# Fitting a minibinder to a bacterial phosphoribohydrolase

The surface covered by the binder was built mostly from helices, with a few loops at its margins. It offered a broad run of aromatic and aliphatic side chains, interrupted by glutamates, serine and histidine. It belonged to our target, a bacterial cytokinin riboside 5'-monophosphate phosphoribohydrolase.

Target sequence: MKKIAVYCGASKGNNDIYVKEAYELGKYMAEKGYELVFGAGSVGIMGAIQDGVLDHGGKAIGVMPKMLDEKEITSQKVSELILVDSMHERKNKMTELADAFVMAPGGAGSLEEFFEMYSWAQIGIHQKPIGVYNINGFFEPLQSLINHMIAEGFIDEKYRELAPLFDTKESLLEGLLNYQPLGVRTYD

Across it lay a 67-residue minibinder, which met the target mainly through two helices and the loop between them.

Starting binder: HGPYARTPAGKRRLAELEAKIAPVGDQIGEVLAEVKREGLESTDEQYERHSALLRELAELDVQDMAV

In silico complex, binder last:
């Protein structure tokens, strides 16, 4: 595991803790030798993760659709900027590059990306680890939704552990490293 | 969820949102079953349908989280 994709919001949220913990995650990734793959935004949580990585000698690889590439939006300090032709190609490229996926706080866009990774893992399209960085308890309602979908029979119970929530950056990265794909455990 | 979610109105709103979420989840499961049966490589049409359902789920989830 070397490249970690982080899906998150471009805004700061309504509490300083989101930006602060995002920055500390970026710093921690760099100190551990991990590279960031992200949406190449320069502000909010996304910008904070990038700054944490770059300020501490790490690499940040940005993937940006050409139609959204603007000087004031696109980070001008990423280690590598990959321009793609569509949002679909952005998702595919980030998925190809990453060895692991992290969702940090954000809105509908980051949730859509998370649900895609979660969905594909259920049927074995990928076997890469997924983690949810639960800053300030932000994702407690999401955990309740997944539990409800399992209880109502729309998600098999065995998929509950595909995307665990972690309250700290240390437990998050340890959880990604220790992940065992479902196929490995059931290849009898 | 905040304090509103514990009120009768908040509980009713959550129930309404969860009722909208359930059929979206079911449709996602149908697409996943199709892709699995067909060799784990989605067609462009299946990918676009899957993406549209995920977008709808994400938008409903944002509303649910805001209650």
């Amino acid at each position: 595991m070397k490249k970690i994709a982080v899906y998150c919001g471009a805004s700061k949220g309504n509490n300083d803790i989101y930006v602060k913990e995002a920055y500390e995650l970026g710093k921690y990734m760099a100190e551990k030798g991990y590279e960031l793959v992200f949406g190449a935004g320069s502000v909010g949580i996304m910008g904070a993760i990038q700054d944490g990585v770059l300020d501490h000698g790490g690499k940040a690889i940005g993937v940006m659709p050409k139609m959204l590439d603007e000087k004031e939006i696109t980070s001008q300090k990423v280690s590598e900027l990959i321009l793609v032709d569509s949002m679909h190609e952005r998702k595919n490229k980030m998925t190809e590059l990453a060895d692991a996926f992290v969702m940090a706080p954000g809105g509908a866009g980051s949730l859509e990306e998370f649900f895609e990774m979660y969905s594909w893992a259920q049927i074995g399209i990928h076997q890469k680890p997924i983690g949810v960085y639960n800053i300030n308890g932000f994702f407690e309602p999401l955990q309740s939704l997944i539990n409800h979908m399992i209880a109502e029979g729309f998600i098999d119970e065995k998929y509950r552990e595909l995307a665990p929530l972690f309250d700290t950056k240390e437990s998050l990265l340890e959880g990604l490293l220790n992940y065992q794909p479902l196929g490995v455990r059931t290849y009898d | 969820h905040g304090p509103y979610a514990r009120t009768p109105a908040g509980k009713r709103r959550l129930a309404e949102l969860e009722a909208k979420i359930a059929p979206v989840g079911d449709q996602i499961g149908e697409v996943l079953a199709e892709v699995k049966r067909e060799g784990l490589e989605s067609t462009d049409e299946q990918y676009e349908r899957h993406s549209a359902l995920l977008r709808e789920l994400a938008e409903l989830d944002v509303q649910d989280m805001a209650v």

None of these binders was ever made or assayed, so every structure and binding effect you will meet is a prediction. At each step, a variant was compared with the best design so far, which I'll call the baseline. All mutations were in the binder.

## The contact faces of the two helices

The first step was A58F, in helix 2, and predicted binding was sharply reduced. The binder's Ala58 had nestled among Ala108, Leu111, Glu112 and Phe115 of the target. With phenylalanine there, the complex could not be modelled reliably. An alanine can look like spare room, but one so closely surrounded probably filled its space already.

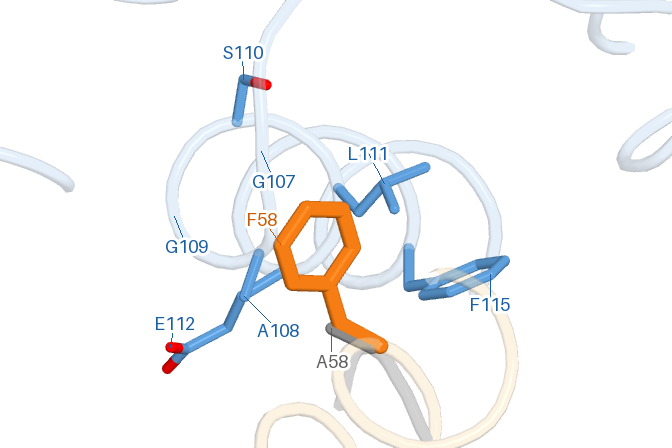
A58F overlaid on the baseline pose near target Ala108, Leu111, Glu112 and Phe115, with the old side chain in gray, the new one in orange and target residues in blue. Each close-up shows one of several predicted models, with close polar atoms joined by dashes; the text counts only contacts that most of the models share.

Next came V35A, in helix 1, which ranked far worse. The binder's Val35 had rested against target Ile123, and the alanine variant had no dependable placement. Trimming two methyl groups may have removed hydrophobic support that this end of the helix needed.

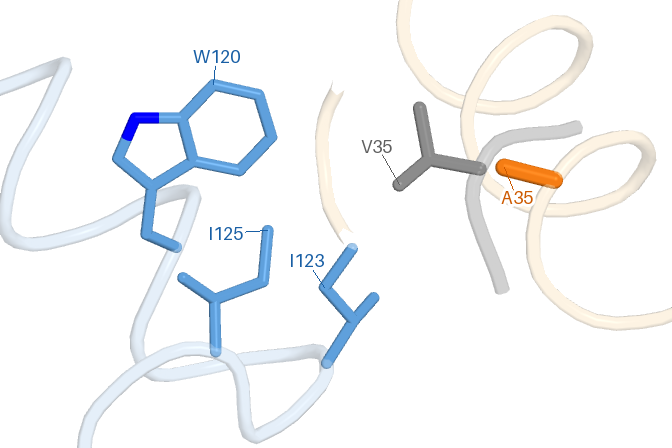
V35A overlaid on the baseline pose, beside target Trp120, Ile123 and Ile125.

L32Y, a turn earlier on that helix, was predicted to be strongly deleterious. Leucine had fitted against target Ser119, Trp120 and Ile123. No trustworthy arrangement emerged for tyrosine, so I can only infer that its long, rigid ring was too much for the site.

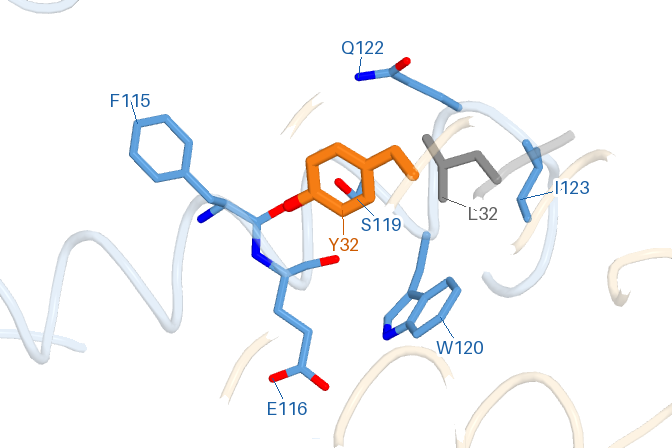
L32Y superimposed on the baseline pose, with target Ser119, Trp120 and Ile123.

The following step paired I21F in helix 1 with L57I in helix 2, and the variant was predicted to bind far worse. The binder's Ile21 had touched target Leu145, and its Leu57 had touched target Phe115. Afterward, the binder's position was uncertain. One mutation added bulk and the other moved a branch next to the backbone, which helices tolerate less well. Either or both could have been responsible.

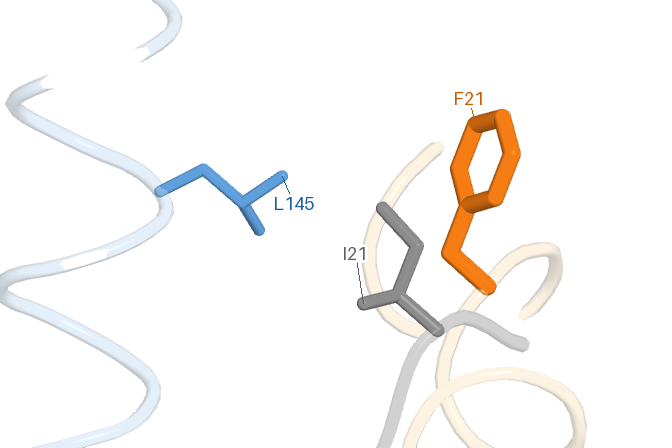
I21F from the paired variant, overlaid on the baseline pose near target Leu145.

H50W, in helix 2, was expected to hurt a great deal. The binder's His50 had hydrogen-bonded to target Ser119 while leaning on target Trp120, whereas the variant yielded no convincing complex. Histidine combines a compact ring with polar nitrogens, and the larger indole presumably could not reproduce that geometry. The starting design was still the baseline.

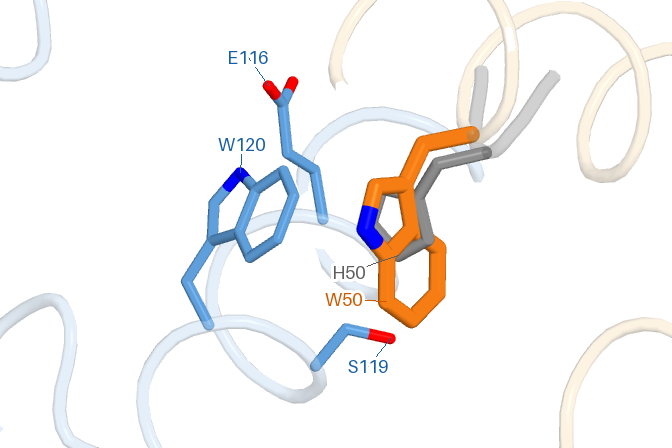
H50W placed on the baseline pose, alongside target Glu116, Ser119 and Trp120.

## The connecting loop

With S42P, in the loop between the helices, predicted binding was greatly improved. Serine had only grazed target Trp120, while proline sat against both Trp120 and Ile125. Elsewhere, binder Tyr47 gained contact with target Glu116 and binder Met65 with target Phe139, although binder Asp61 left target Leu145.

Why might proline suit this spot? Its nonpolar ring stacks well on aromatic side chains, and it restricts the backbone, so it may have both added packing and steadied the loop. S42P was carried forward in the new baseline.

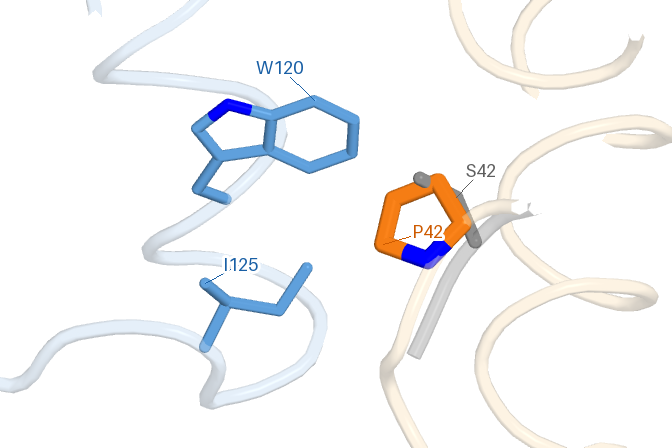
S42P with target Trp120 and Ile125.

## Along the target's hydrophobic patches

D64Y, near the end of helix 2, was predicted to be neutral. Aspartate had scarcely reached target Pro141, and tyrosine lay against both Pro141 and Leu145. The added contact brought no evident advantage, perhaps because it was at the rim of the interface, and the mutation was not kept.

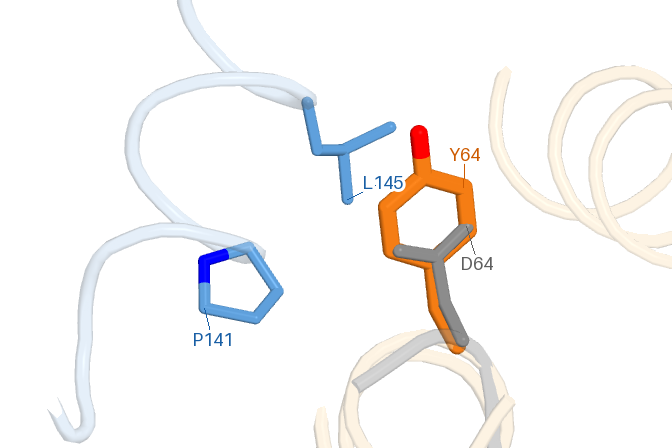
D64Y beside target Pro141 and Leu145.

Back in helix 1, G25V ranked far worse. Glycine had made no consistent contact, and valine merely brushed target Met149 and Phe154. Along the helix, the binder's Leu14, Glu18 and Leu32 picked up target His148, Phe154 and Gln122, respectively, while its His1 lost target Pro141. That suggested a shift in how the helix sat, but the contacts did not explain so large a drop.

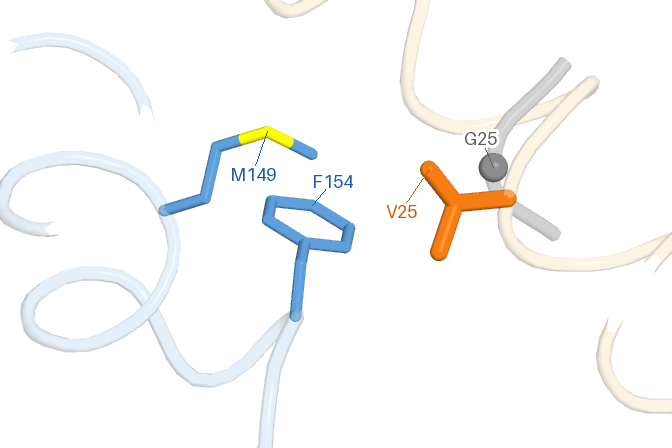
G25V near target Met149 and Phe154.

L32S, also in helix 1, left predicted binding essentially unchanged. Serine kept the contact with target Ile123, gave up Trp120, and formed a hydrogen bond to Ser119 where leucine had simply packed. The binder's Tyr47 also lost target Trp120. The new polar interaction plausibly offset the lost packing. Leucine stayed in the baseline.

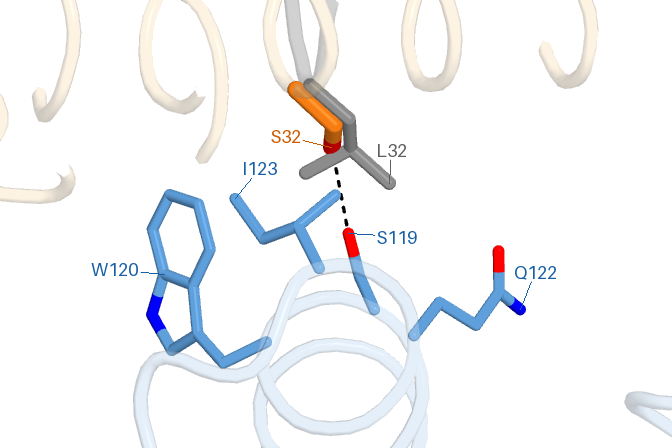
L32S among target Ser119, Trp120, Gln122 and Ile123.

E18L, earlier in helix 1, was predicted to bind much worse. Glutamate had been in only light contact with target Leu145 and His148, and leucine settled instead against target Met149 and Glu152. Meanwhile, binder His1 parted from target Pro141, and binder Met65 from target Phe139. The local packing may have come at the expense of the wider fit.

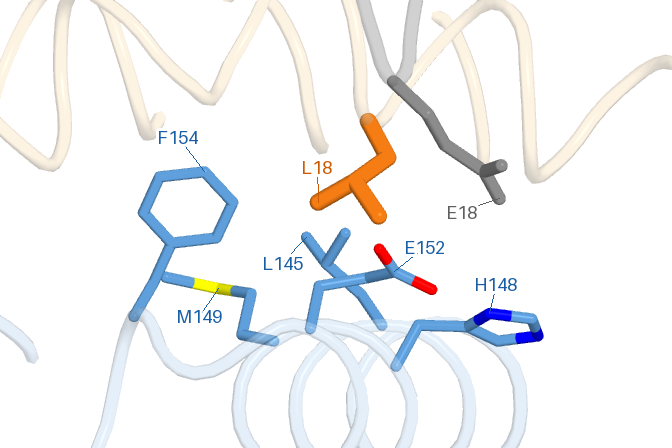
E18L with target Leu145, His148, Met149 and Glu152.

## Helix 2 over the target's Phe115

The next step, D61A in helix 2, was predicted to be beneficial. Both aspartate and alanine lay against target Phe115. The binder's Val35 gained target Trp120, its Met65 exchanged target Phe139 for Leu142, and its Leu32 lost target Ser119.

Notice that the mutated residue kept the same partner. A carboxylate pressed against a nonpolar surface sheds water with little in return, and alanine probably removed that cost while also favoring the helix. D61A joined S42P in the baseline.

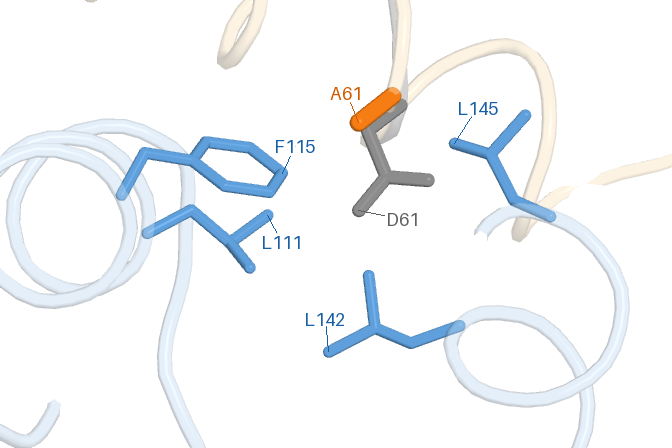
D61A facing target Leu111, Phe115, Leu142 and Leu145.

One helical turn away, A58H ranked far worse. Alanine had still been enclosed by target Ala108, Leu111, Glu112 and Phe115, and the histidine variant could not be placed with any certainty. A polar ring had now fared like a nonpolar one, which pointed to size as the likely problem.

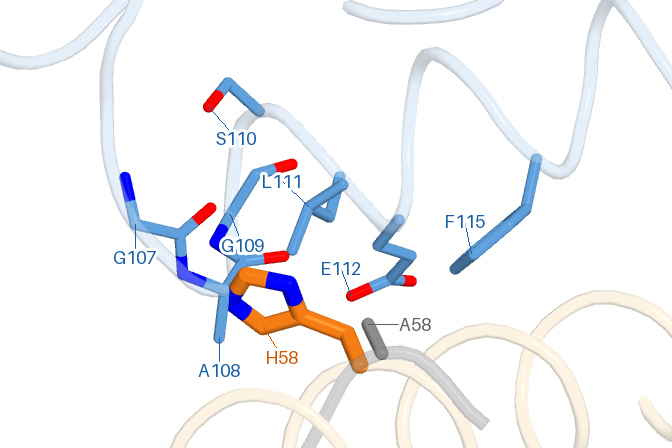
A58H overlaid on the baseline pose, amid target Ala108, Leu111, Glu112 and Phe115.

## The two ends of helix 1

With L32K, predicted binding was reduced. In this baseline, leucine had contacted target Trp120 and Ile123. Lysine kept Ile123, lost Trp120, lay along Ser119 and hydrogen-bonded to both Ser119 and Gln122. The binder's Ser51 gained a hydrogen bond to target Glu116, but its Glu18 lost one to target His148, and its Lys36 left target Ile123.

Taken with tyrosine and serine, this suggested that the position tolerated a small polar group but disfavored side chains longer than leucine. Partly burying a charge may have added to the cost.

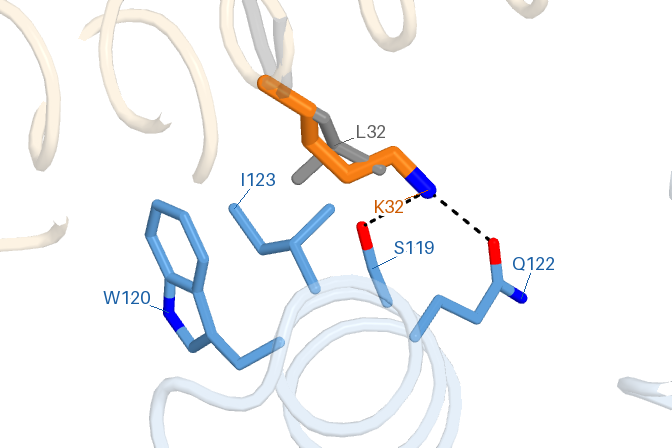
L32K next to target Ser119, Trp120, Gln122 and Ile123.

E18L was then applied to the baseline containing D61A, and it was again predicted to be strongly deleterious. Here glutamate had both packed against target His148 and hydrogen-bonded to it, while leucine only skimmed target Met149 and Glu152. The binder's Leu14 reached target His148 and its His50 reached target Glu116, but its His1, Asp26 and Met65 all lost contacts.

Both results were consistent with a preference for a polar partner near target His148, although the hydrogen bond, evident only in this baseline, could not be the whole explanation.

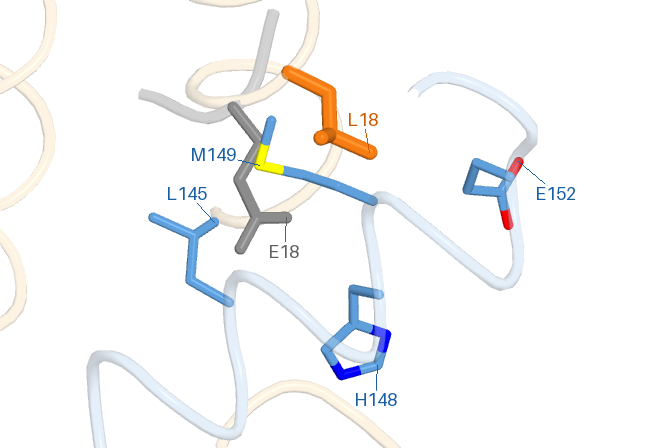
E18L shown against target Leu145, His148, Met149 and Glu152.

## Around the target's Phe154 and Glu116

G25V in helix 1 and L54N in helix 2 came together, and the variant was predicted to bind better. Where glycine had lacked a steady partner, valine now packed against target Phe154 and Ile155. Asparagine retained leucine's contacts with target Phe115 and Glu116. The binder's Glu18 gained target Met149 and its Leu32 gained target Ser119 and Gln122, while its Tyr47 lost a hydrogen bond to target Glu116.

Valine may have filled a hydrophobic gap, and an amide may have been a better neighbor for glutamate. But remember that G25V alone had ranked far worse before D61A, and L54N was never tried alone, so neither could take the credit. Both entered the baseline.

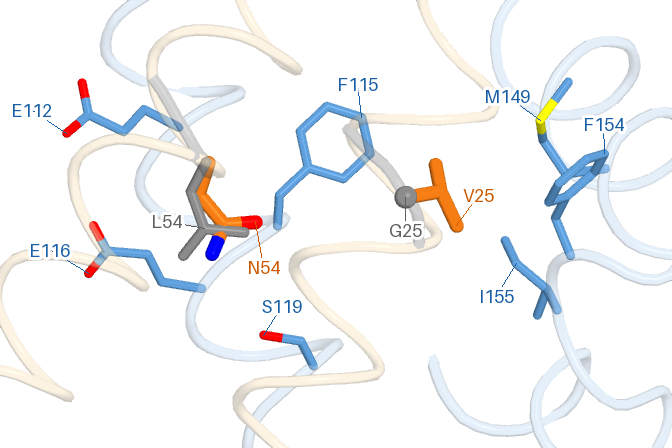
L54N and G25V with target Phe115, Glu116, Phe154 and Ile155.

A22W, in helix 1, ranked about the same as that baseline. Alanine had touched target Phe154, and tryptophan spread across His148, Met149 and Glu152 as well. Binder Asp64 also gained target Leu145. However, the binder's Glu18 and Ile21 lost target Met149, and its Val25 lost target Ile155. The large ring seemed to gain ground at its neighbors' expense, and alanine was retained.

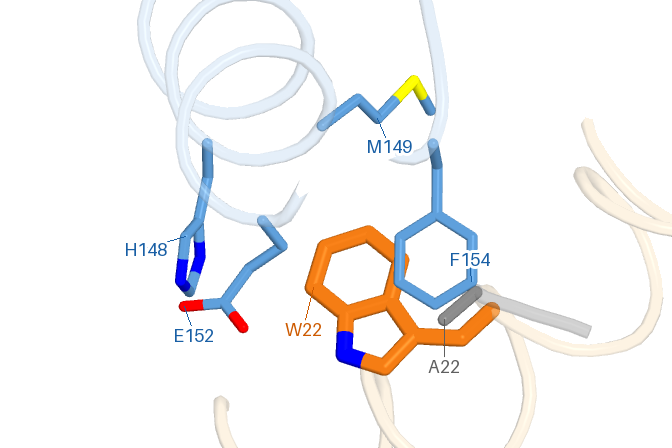
A22W beside target His148, Met149, Glu152 and Phe154.

## The interface as a whole

The best design carried G25V, S42P, L54N and D61A. It ranked far better than the start, and its interface was predicted with confidence.

Final binder: HGPYARTPAGKRRLAELEAKIAPVVDQIGEVLAEVKREGLEPTDEQYERHSALNRELAELAVQDMAV

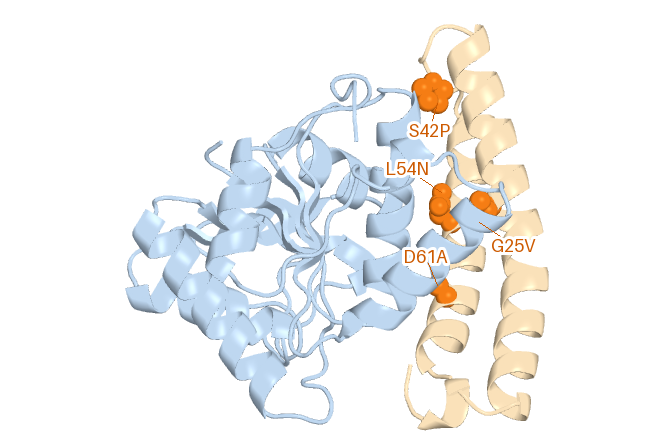
The final complex, with the target in pale blue, the binder in pale orange and side chains that differ from the start as orange spheres.

So what did this target want? On the binder's helix 2, the predictions favored alanine at positions 58 and 61, against target Phe115, and histidine at 50, by target Ser119 and Trp120. In the final model, binder Arg55 also formed a salt bridge with target Glu112, and binder Met65 covered the hydrophobic patch around target Phe138, though neither was varied. In the loop, proline was favored at 42, against target Trp120 and Ile125.

On helix 1, the predictions favored glutamate at 18 near target His148, leucine or serine at 32, and valine at 35 against target Ile123. Valine at 25 was favored only in the company of the binder's Asn54 and Ala61.

They argued against rings at 58, tryptophan at 50, long side chains at 32, alanine at 35, leucine at 18, and I21F combined with L57I. Large aromatics at 22 and 64 added local contact without predicted benefit. Overall, the predictions favored compact side chains fitted closely to the target's hydrophobic surface, with polar residues kept where the target offered a polar partner.